Just after a run of glycines, at the start of a helix on the target, two tyrosines stand side by side, giving a binder a pair of aromatic rings to press against. The target is 5-formyltetrahydrofolate cyclo-ligase from Bacillota. Around the pair lie a greasy strand edge, a loop rich in tyrosine and lysine, and a helix studded with basic residues.

Every effect described here rests on how a structure prediction model rates the interface, so structures and outcomes alike are computed, not measured.

Target sequence: MELDKKQLRKQLIQMRLAFDDYQKQSHFIIEKLKKDPRFIKSKKIGIYLSYKHEVDTWKLIEEFKTQKEFYVPIVRGKEMYFTLYQDKMIKNKYGIDEPIDKQEINKEFLDLMIVPLVGYDANCYRLGYGGGYYDRYLKDFNAPTIGLAYSFQYIEHYQSEDFDIPLDDIITDKKYEKNVKNC
Starting binder, 91 residues: HMNDYYFWRRAITLLYEAEFIADEFEDLLEDEEPDFDVVNALLKQGEDVVKALKKMAKKAKEHFDDGEDLLKELEEVAKKIEKLMKKVKKN

Here is the predicted structure of the unmutated complex.
Amino acid sequence: MELDKKQLRKQLIQMRLAFDDYQKQSHFIIEKLKKDPRFIKSKKIGIYLSYKHEVDTWKLIEEFKTQKEFYVPIVRGKEMYFTLYQDKMIKNKYGIDEPIDKQEINKEFLDLMIVPLVGYDANCYRLGYGGGYYDRYLKDFNAPTIGLAYSFQYIEHYQSEDFDIPLDDIITDKKYEKNVKNC
Amino acid sequence: HMNDYYFWRRAITLLYEAEFIADEFEDLLEDEEPDFDVVNALLKQGEDVVKALKKMAKKAKEHFDDGEDLLKELEEVAKKIEKLMKKVKKN
Repeated sequence: MELDKKQLRKQLIQMRLAFDDYQKQSHFIIEKLKKDPRFIKSKKIGIYLSYKHEVDTWKLIEEFKTQKEFYVPIVRGKEMYFTLYQDKMIKNKYGIDEPIDKQEINKEFLDLMIVPLVGYDANCYRLGYGGGYYDRYLKDFNAPTIGLAYSFQYIEHYQSEDFDIPLDDIITDKKYEKNVKNC
Repeated sequence: HMNDYYFWRRAITLLYEAEFIADEFEDLLEDEEPDFDVVNALLKQGEDVVKALKKMAKKAKEHFDDGEDLLKELEEVAKKIEKLMKKVKKN
């Protein structure tokens, strides 16, 4: 089971890195998100900063940062927290950009979580990067959770674990979304 | 700060990018008449990814308790690519 997840991560990450249409398909996915009522009415949004052909969140953040507050993940020790996205960033000790003012928001104040993934299944379980960060954070999270995915990241026969937290929805670049249940 | 989410995500992504490059080197070594432009491009990719792997592994060693297996995999794929590059340069 762990070996199967490792093979799936490798395959799907390699497919994502080789995906030439990622900018076009990211735009399509983000336009769907912008029209989603959960996004429209949310003011305080947890979101990831996209990296290496993940569905691109940078333009969404830039477009709406004067109308909405975006909160991005940051780590203290072994725990993930969310802090307000700011234009001014500083490099951490790994050389990774992060906000200068790292004030944690209580998860009860987030209206929506936009969750990164490597793959997903028909029941809105996601294959993550293997660190368990979102599963731990989302355990007591009570607002809507939405994953953004390219349709090729779909896993037909995915074996979720008992501790895995399904997302409420996955928005994809498929025109009709026929193989994803509304969870 | 041993389980930095951004660092973990970037390290996993780099690991599987590097494994793909290693697979491309193995395919190239099976090719009897390789295109020299393809060989040179792949050698450049290999040099770049080995540098990134070594930098990532060094930072992981200093700060990343739960990623001990990840550290080992980063180091192993870097060594594998270096060996493959030497074989390609000999041909």

The tyrosine pair is Y133 and Y134. The starting binder reaches it with its N-terminal loop and the first of its three helices.

Round 1 makes the edit N3S, and predicted affinity is essentially unchanged, so the starting design remains the running best. N3, in the binder's N-terminal loop, only grazes the target's V75 and G77. S3 instead hydrogen-bonds to the target's Y133 through its own backbone. Both side chains are small and polar, which may be why so little changes.

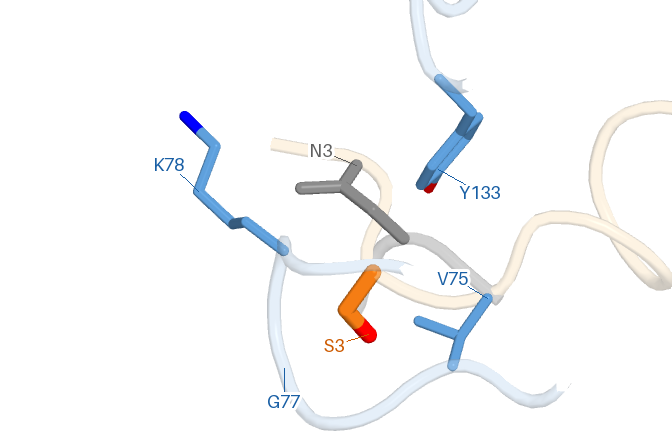
N3S on the binder, with the old side chain in gray, the new one in orange and target residues V75, G77, K78 and Y133 in blue. These views use one predicted model apiece and draw its polar contacts as dashes; the text goes by what most predictions agree on, which may be fewer bonds.

Round 2 combines Y6L, E17L and E73W, and the calculation disfavors the set; the running best stands. In the N-terminal loop, Y6 touches the target's L49, P73 and I96, and its side chain hydrogen-bonds to the backbone of P73. L6 keeps only P73 and I96. On helix 1, L17 still meets the target's L17 but loses the salt bridge to K52. On helix 3, W73 has no lasting contact where E73 had paired with K6. Losing two acids that face lysines probably hurts, though the edits are not separated.

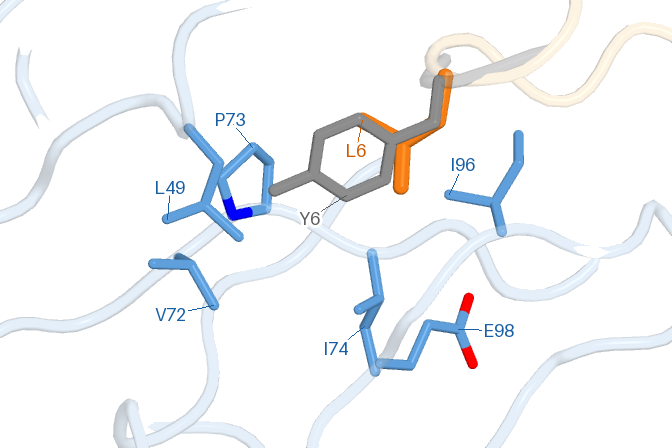
Y6L on the binder, beside target residues L49, V72, P73, I74, I96 and E98.

Round 3 tests E19A alone, and the modelled interaction becomes much weaker. The edit is dropped. E19, on helix 1, lies against the target's K10 and forms a salt bridge with it. With A19 the model no longer places the binder dependably. Alanine is short and uncharged, so the likely loss is the charge pairing with K10.

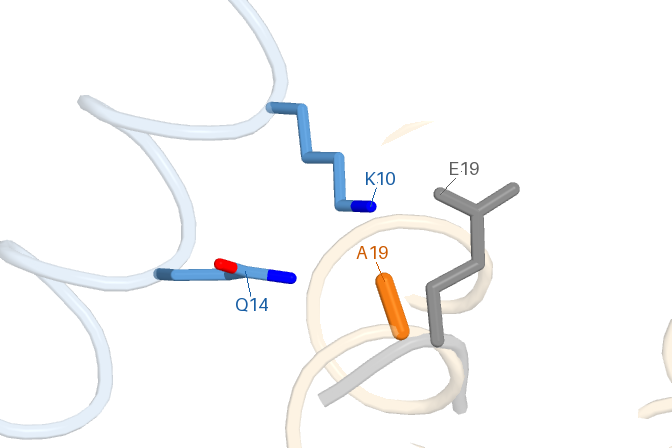
E19A on the binder, laid onto the earlier design's pose, near target residues K10 and Q14.

Round 4 pairs F7H with E17Q, and predicted affinity is far lower, leaving the running best in place. Both residues are on helix 1: F7 sits against the target's Y94, while E17 touches L17 and bridges to K52. The model finds no dependable placement for the edited binder. Glutamine is neutral and cannot keep the salt bridge, a plausible part of the loss, but F7H may matter as much.

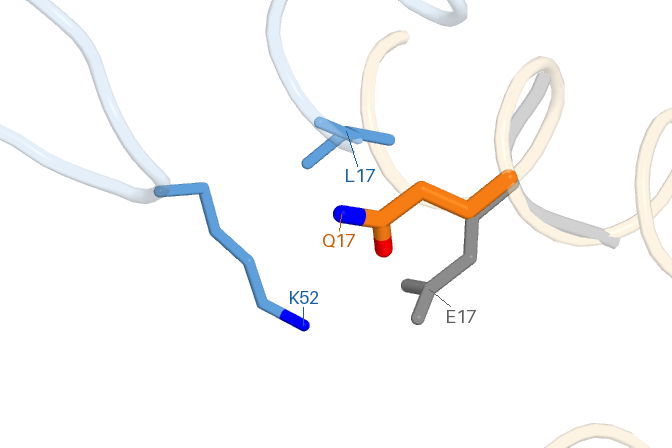
E17Q on the binder, laid onto the earlier design's pose, near target residues L17 and K52.

Round 5 brings Y16W and D23P together, and the calculation strongly disfavors them. Neither is kept. Y16, on helix 1, nestles among the target's R9, K10 and I13, and its backbone hydrogen-bonds to Q14. D23, further along the same helix, has no lasting contact. The edited binder's position is uncertain. Proline lacks the backbone hydrogen that helices use, so D23P may disturb the helix; the share due to Y16W is unknown.

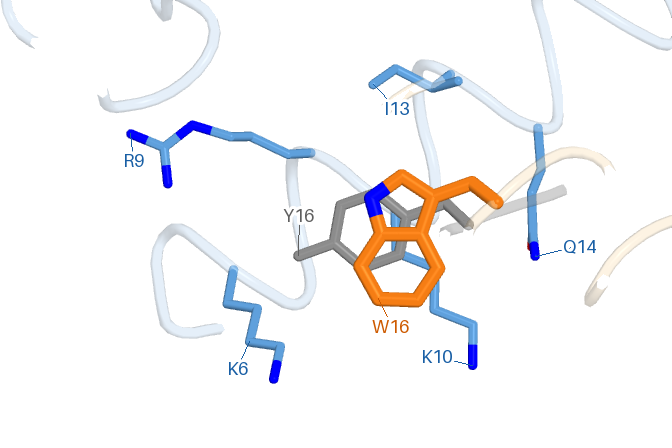
Y16W on the binder, near target residues K6, R9, K10, I13 and Q14.

Round 6 joins D4Y, E19K and D66S, and the modelled interaction gets weaker, so the running best is retained. D4, in the N-terminal loop, touches the target's V75 and Y94 and hydrogen-bonds to N92. E19 pairs with K10, and D66, in a loop, has no lasting contact. No trustworthy pose emerges for the new side chains. E19K sets a positive charge near the positive K10, a likely source of repulsion, though the other edits could contribute.

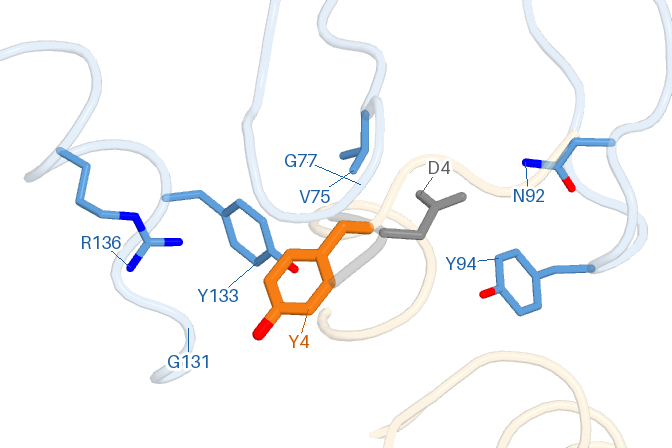
D4Y on the binder, laid onto the earlier design's pose, near target residues V75, G77, N92, Y94, G131, Y133 and R136.

Round 7 returns to the loop with Y6M alone, and predicted affinity hardly moves. The running best is kept. M6 holds on to the target's I96 but gives up L49, P73 and the hydrogen bond to the backbone of P73. Nearby, the binder's W8 also loses its contact with G131. These losses would suggest a weaker interface, so the contacts do not explain the level result.

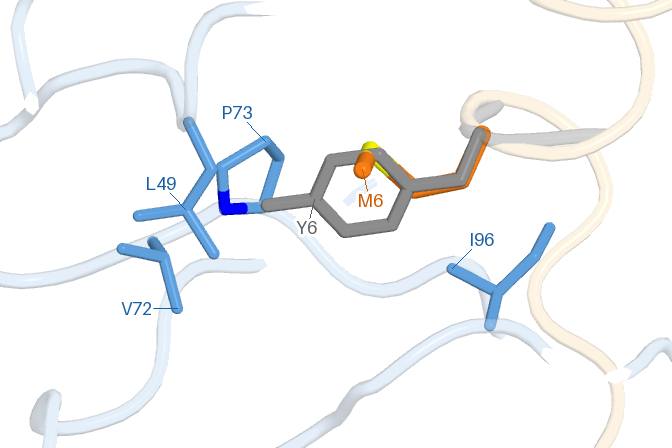
Y6M on the binder, near target residues L49, V72, P73 and I96.

Round 8 couples Y6L with A52E, and the calculation favors the pair, which becomes the running best. L6 keeps the target's P73 and I96 while losing L49 and the hydrogen bond to P73's backbone. On helix 2, A52 had no lasting contact, whereas E52 forms a salt bridge with the target's K52. That new pairing of opposite charges is the likelier source of the gain, although Y6L is not tested alone.

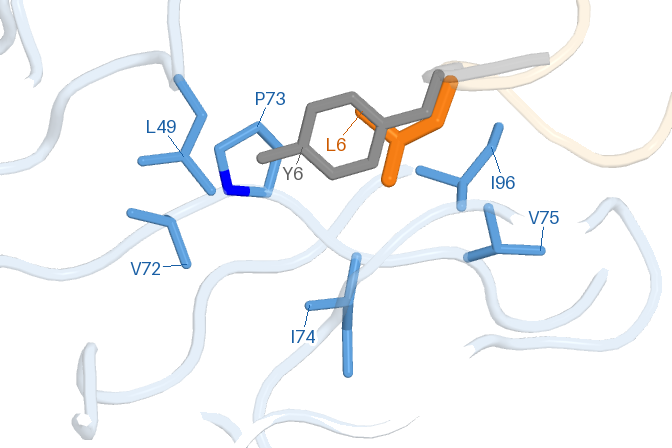
Y6L on the binder, near target residues L49, V72, P73, I74, V75 and I96.

Round 9 applies R9L and T13M to helix 1, and the modelled interaction gets much weaker. The new running best goes forward without them. R9 hydrogen-bonds through its side chain to the backbone of the target's L49, bridges to E54 and touches Y129; L9 keeps only Y129. M13 trades the target's L17 and K52 for E54 and Y129. Leucine cannot replace arginine's charge beside E54, which probably costs something, but T13M is not cleared of blame.

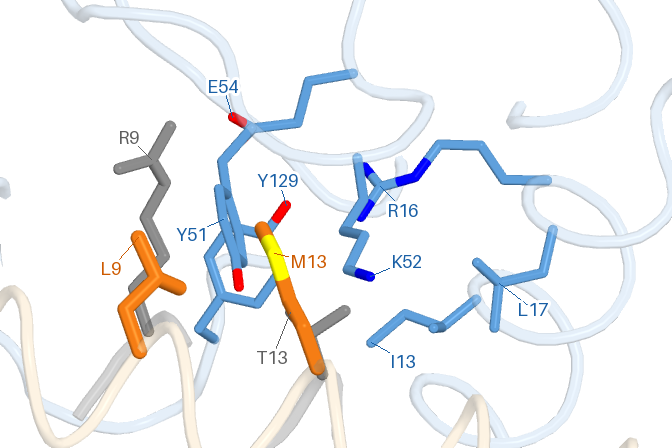
T13M and R9L on the binder, near target residues I13, R16, L17, Y51, K52, E54 and Y129.

Round 10 makes only F20M, and predicted affinity is higher, so M20 joins the running best. The position is on helix 1, where both side chains lie against the target's Q14. Elsewhere the binder's I12 loses Y129 and its T13 loses L17. Since nothing visible is gained, the contacts leave this improvement unexplained.

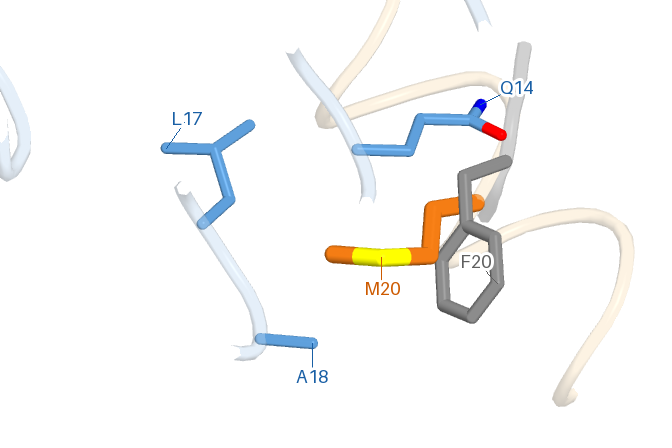
F20M on the binder, near target residues Q14, L17 and A18.

Round 11 puts F7M, E19A and E73I together, and the calculation disfavors them heavily; none is carried forward. Before the edits, F7 meets the target's Y94, E19 pairs with K10 and E73 pairs with K6. Afterward the binder has no reliable placement. Two acids facing lysines become uncharged, which probably contributes, while the effect of F7M cannot be isolated.

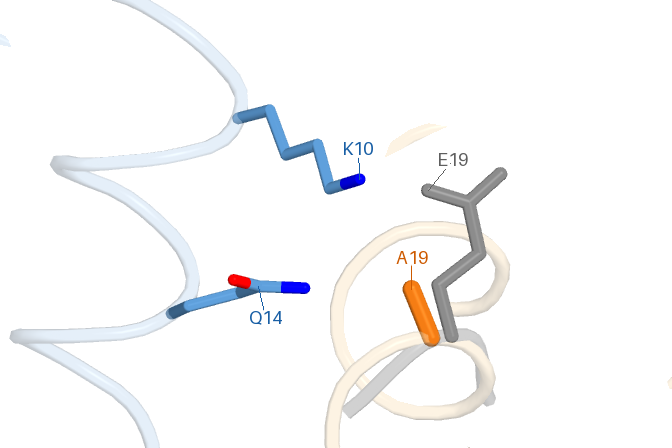
E19A on the binder, laid onto the earlier design's pose, near target residues K10 and Q14.

Round 12 introduces L6F and K55I, and the modelled interaction gets stronger, making this the running best. F6 reaches the target's P73, V75, M80, Y133 and Y134, and its backbone pairs with that of P73. I55, on helix 2, touches I96, where K55 had no lasting contact. The binder also shifts: M2 and N3 gain contacts around I96 and D97, while Y5 leaves the tyrosine pair. A large aromatic side chain probably suits this greasy, tyrosine-lined pocket, but the gain belongs to both edits together.

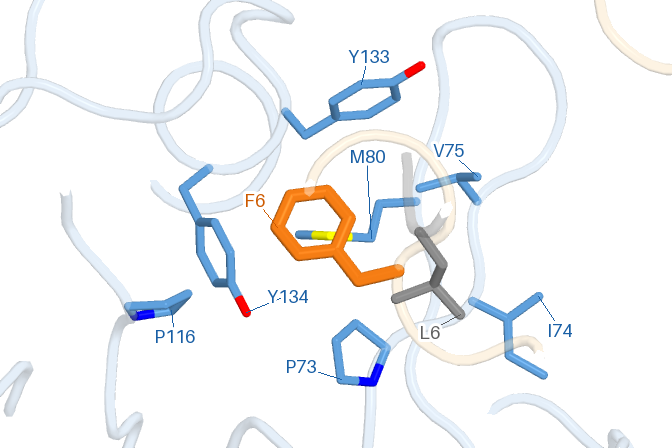
L6F on the binder, near target residues P73, I74, V75, M80, P116, Y133 and Y134.

Round 13 tries D4L with F6L, and predicted affinity drops sharply. The running best keeps D4 and F6. In the shifted pose, D4 pairs with the target's D97 backbone to backbone and bridges to K102, although it also lies near the like-charged E98. L4 touches V75 instead. L6 meets L49 and I96 but no longer reaches Y133 or Y134. Leucine has no aromatic ring to offer those tyrosines, a possible reason, with D4L equally open to blame.

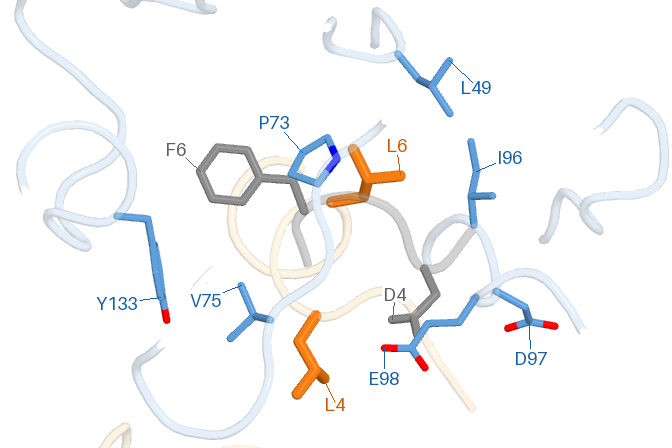
F6L and D4L on the binder, near target residues L49, P73, V75, I96, D97, E98 and Y133.

Round 14 joins Y5I and T13V, and the calculation sees no real difference, so neither is adopted. Y5, in the loop, touches the target's L49, V72, I74, M89 and P99; the smaller I5 keeps just L49 and I74. V13 retains Y51 and K52 and adds Y129. M2 and N3 lose their contacts with I96 and D97. The nonpolar gain at position 13 may offset the losses, but the pair cannot settle that.

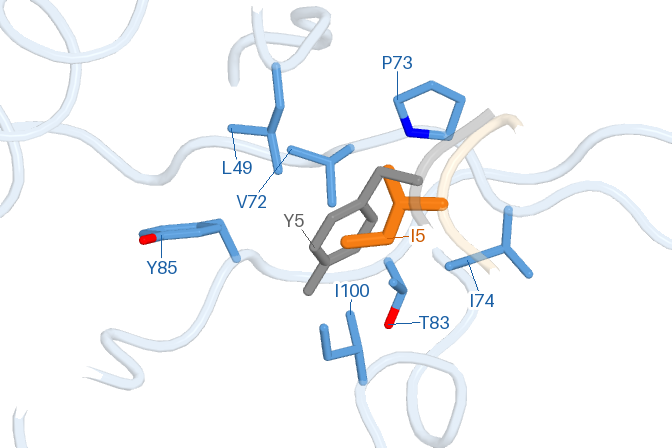
Y5I on the binder, near target residues L49, V72, P73, I74, T83, Y85 and I100.

Round 15 sets I12L beside Y16A, both on helix 1, and the modelled interaction weakens. The running best is unchanged. L12 touches the target's Y129 just as I12 does. A16 keeps I13 and the backbone hydrogen bond to Q14 but loses R9 and K10, and the binder shifts again. Alanine is much smaller than tyrosine, so lost contact is a reasonable explanation, though not an isolated one.

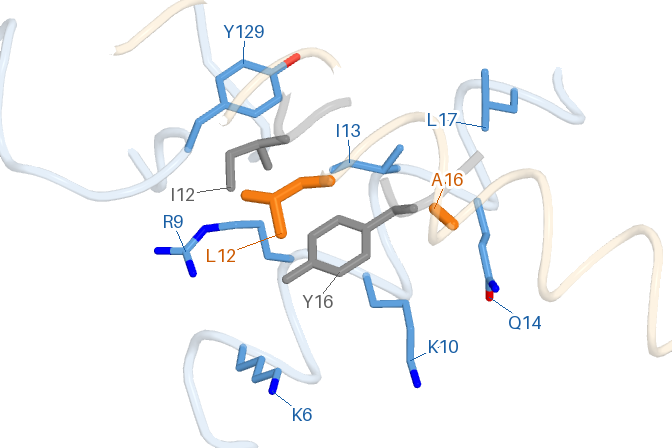
Y16A and I12L on the binder, near target residues K6, R9, K10, I13, Q14, L17 and Y129.

Round 16 combines R9K, R10N and T13I on helix 1; predicted affinity is higher, and the set enters the running best. K9 preserves the salt bridge with the target's E54, the hydrogen bond to L49's backbone and the contacts with P116 and Y129. N10 still touches Y51. I13 keeps Y51 and K52 and adds E54 and Y129. The larger nonpolar side chain at 13 may help, but no edit is tested separately.

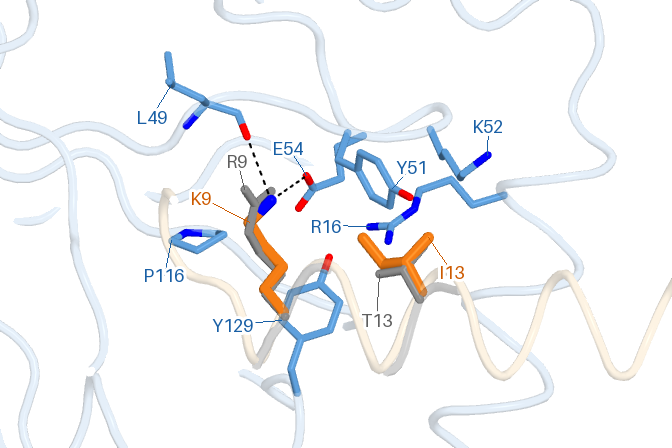
R9K and T13I on the binder, near target residues R16, L49, Y51, K52, E54, P116 and Y129.

The design from round 16 is the overall best, with predicted affinity far above that of the start. It carries Y6F, R9K, R10N, T13I, F20M, A52E and K55I.

Best design: HMNDYFFWKNAIILLYEAEMIADEFEDLLEDEEPDFDVVNALLKQGEDVVKELKIMAKKAKEHFDDGEDLLKELEEVAKKIEKLMKKVKKN

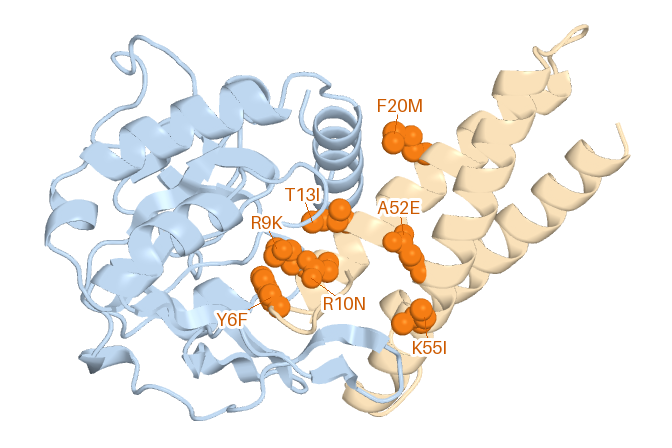
The whole complex, with the target in pale blue, the binder in pale orange and the side chains that differ from the start as orange spheres.

For this target, the predictions favor acids on the binder opposite the target's lysines. E19 facing K10 is the clearest case, because its loss alone is heavily disfavored. E17 and E52 facing K52, and E73 facing K6, fit the same pattern, but only in combined edits. Position 9 appears to need a long, positive side chain for E54; lysine serves in the best design, while leucine appears in a strongly disfavored pair.

Position 6 seems best filled by phenylalanine, near P73, V75 and the tyrosine pair, and isoleucine suits positions 13 and 55, again with credit shared. M20 is favored on its own, for reasons the contacts do not show. Keeping D4 and the bulky Y16 looks prudent, since the replacements tried there all sit in disfavored sets. Position 3 tolerates serine. The main things to avoid are removing or reversing the charge at E19, neutralizing the other acids that face lysines, and putting proline into helix 1, though that last caution rests on a single combined round.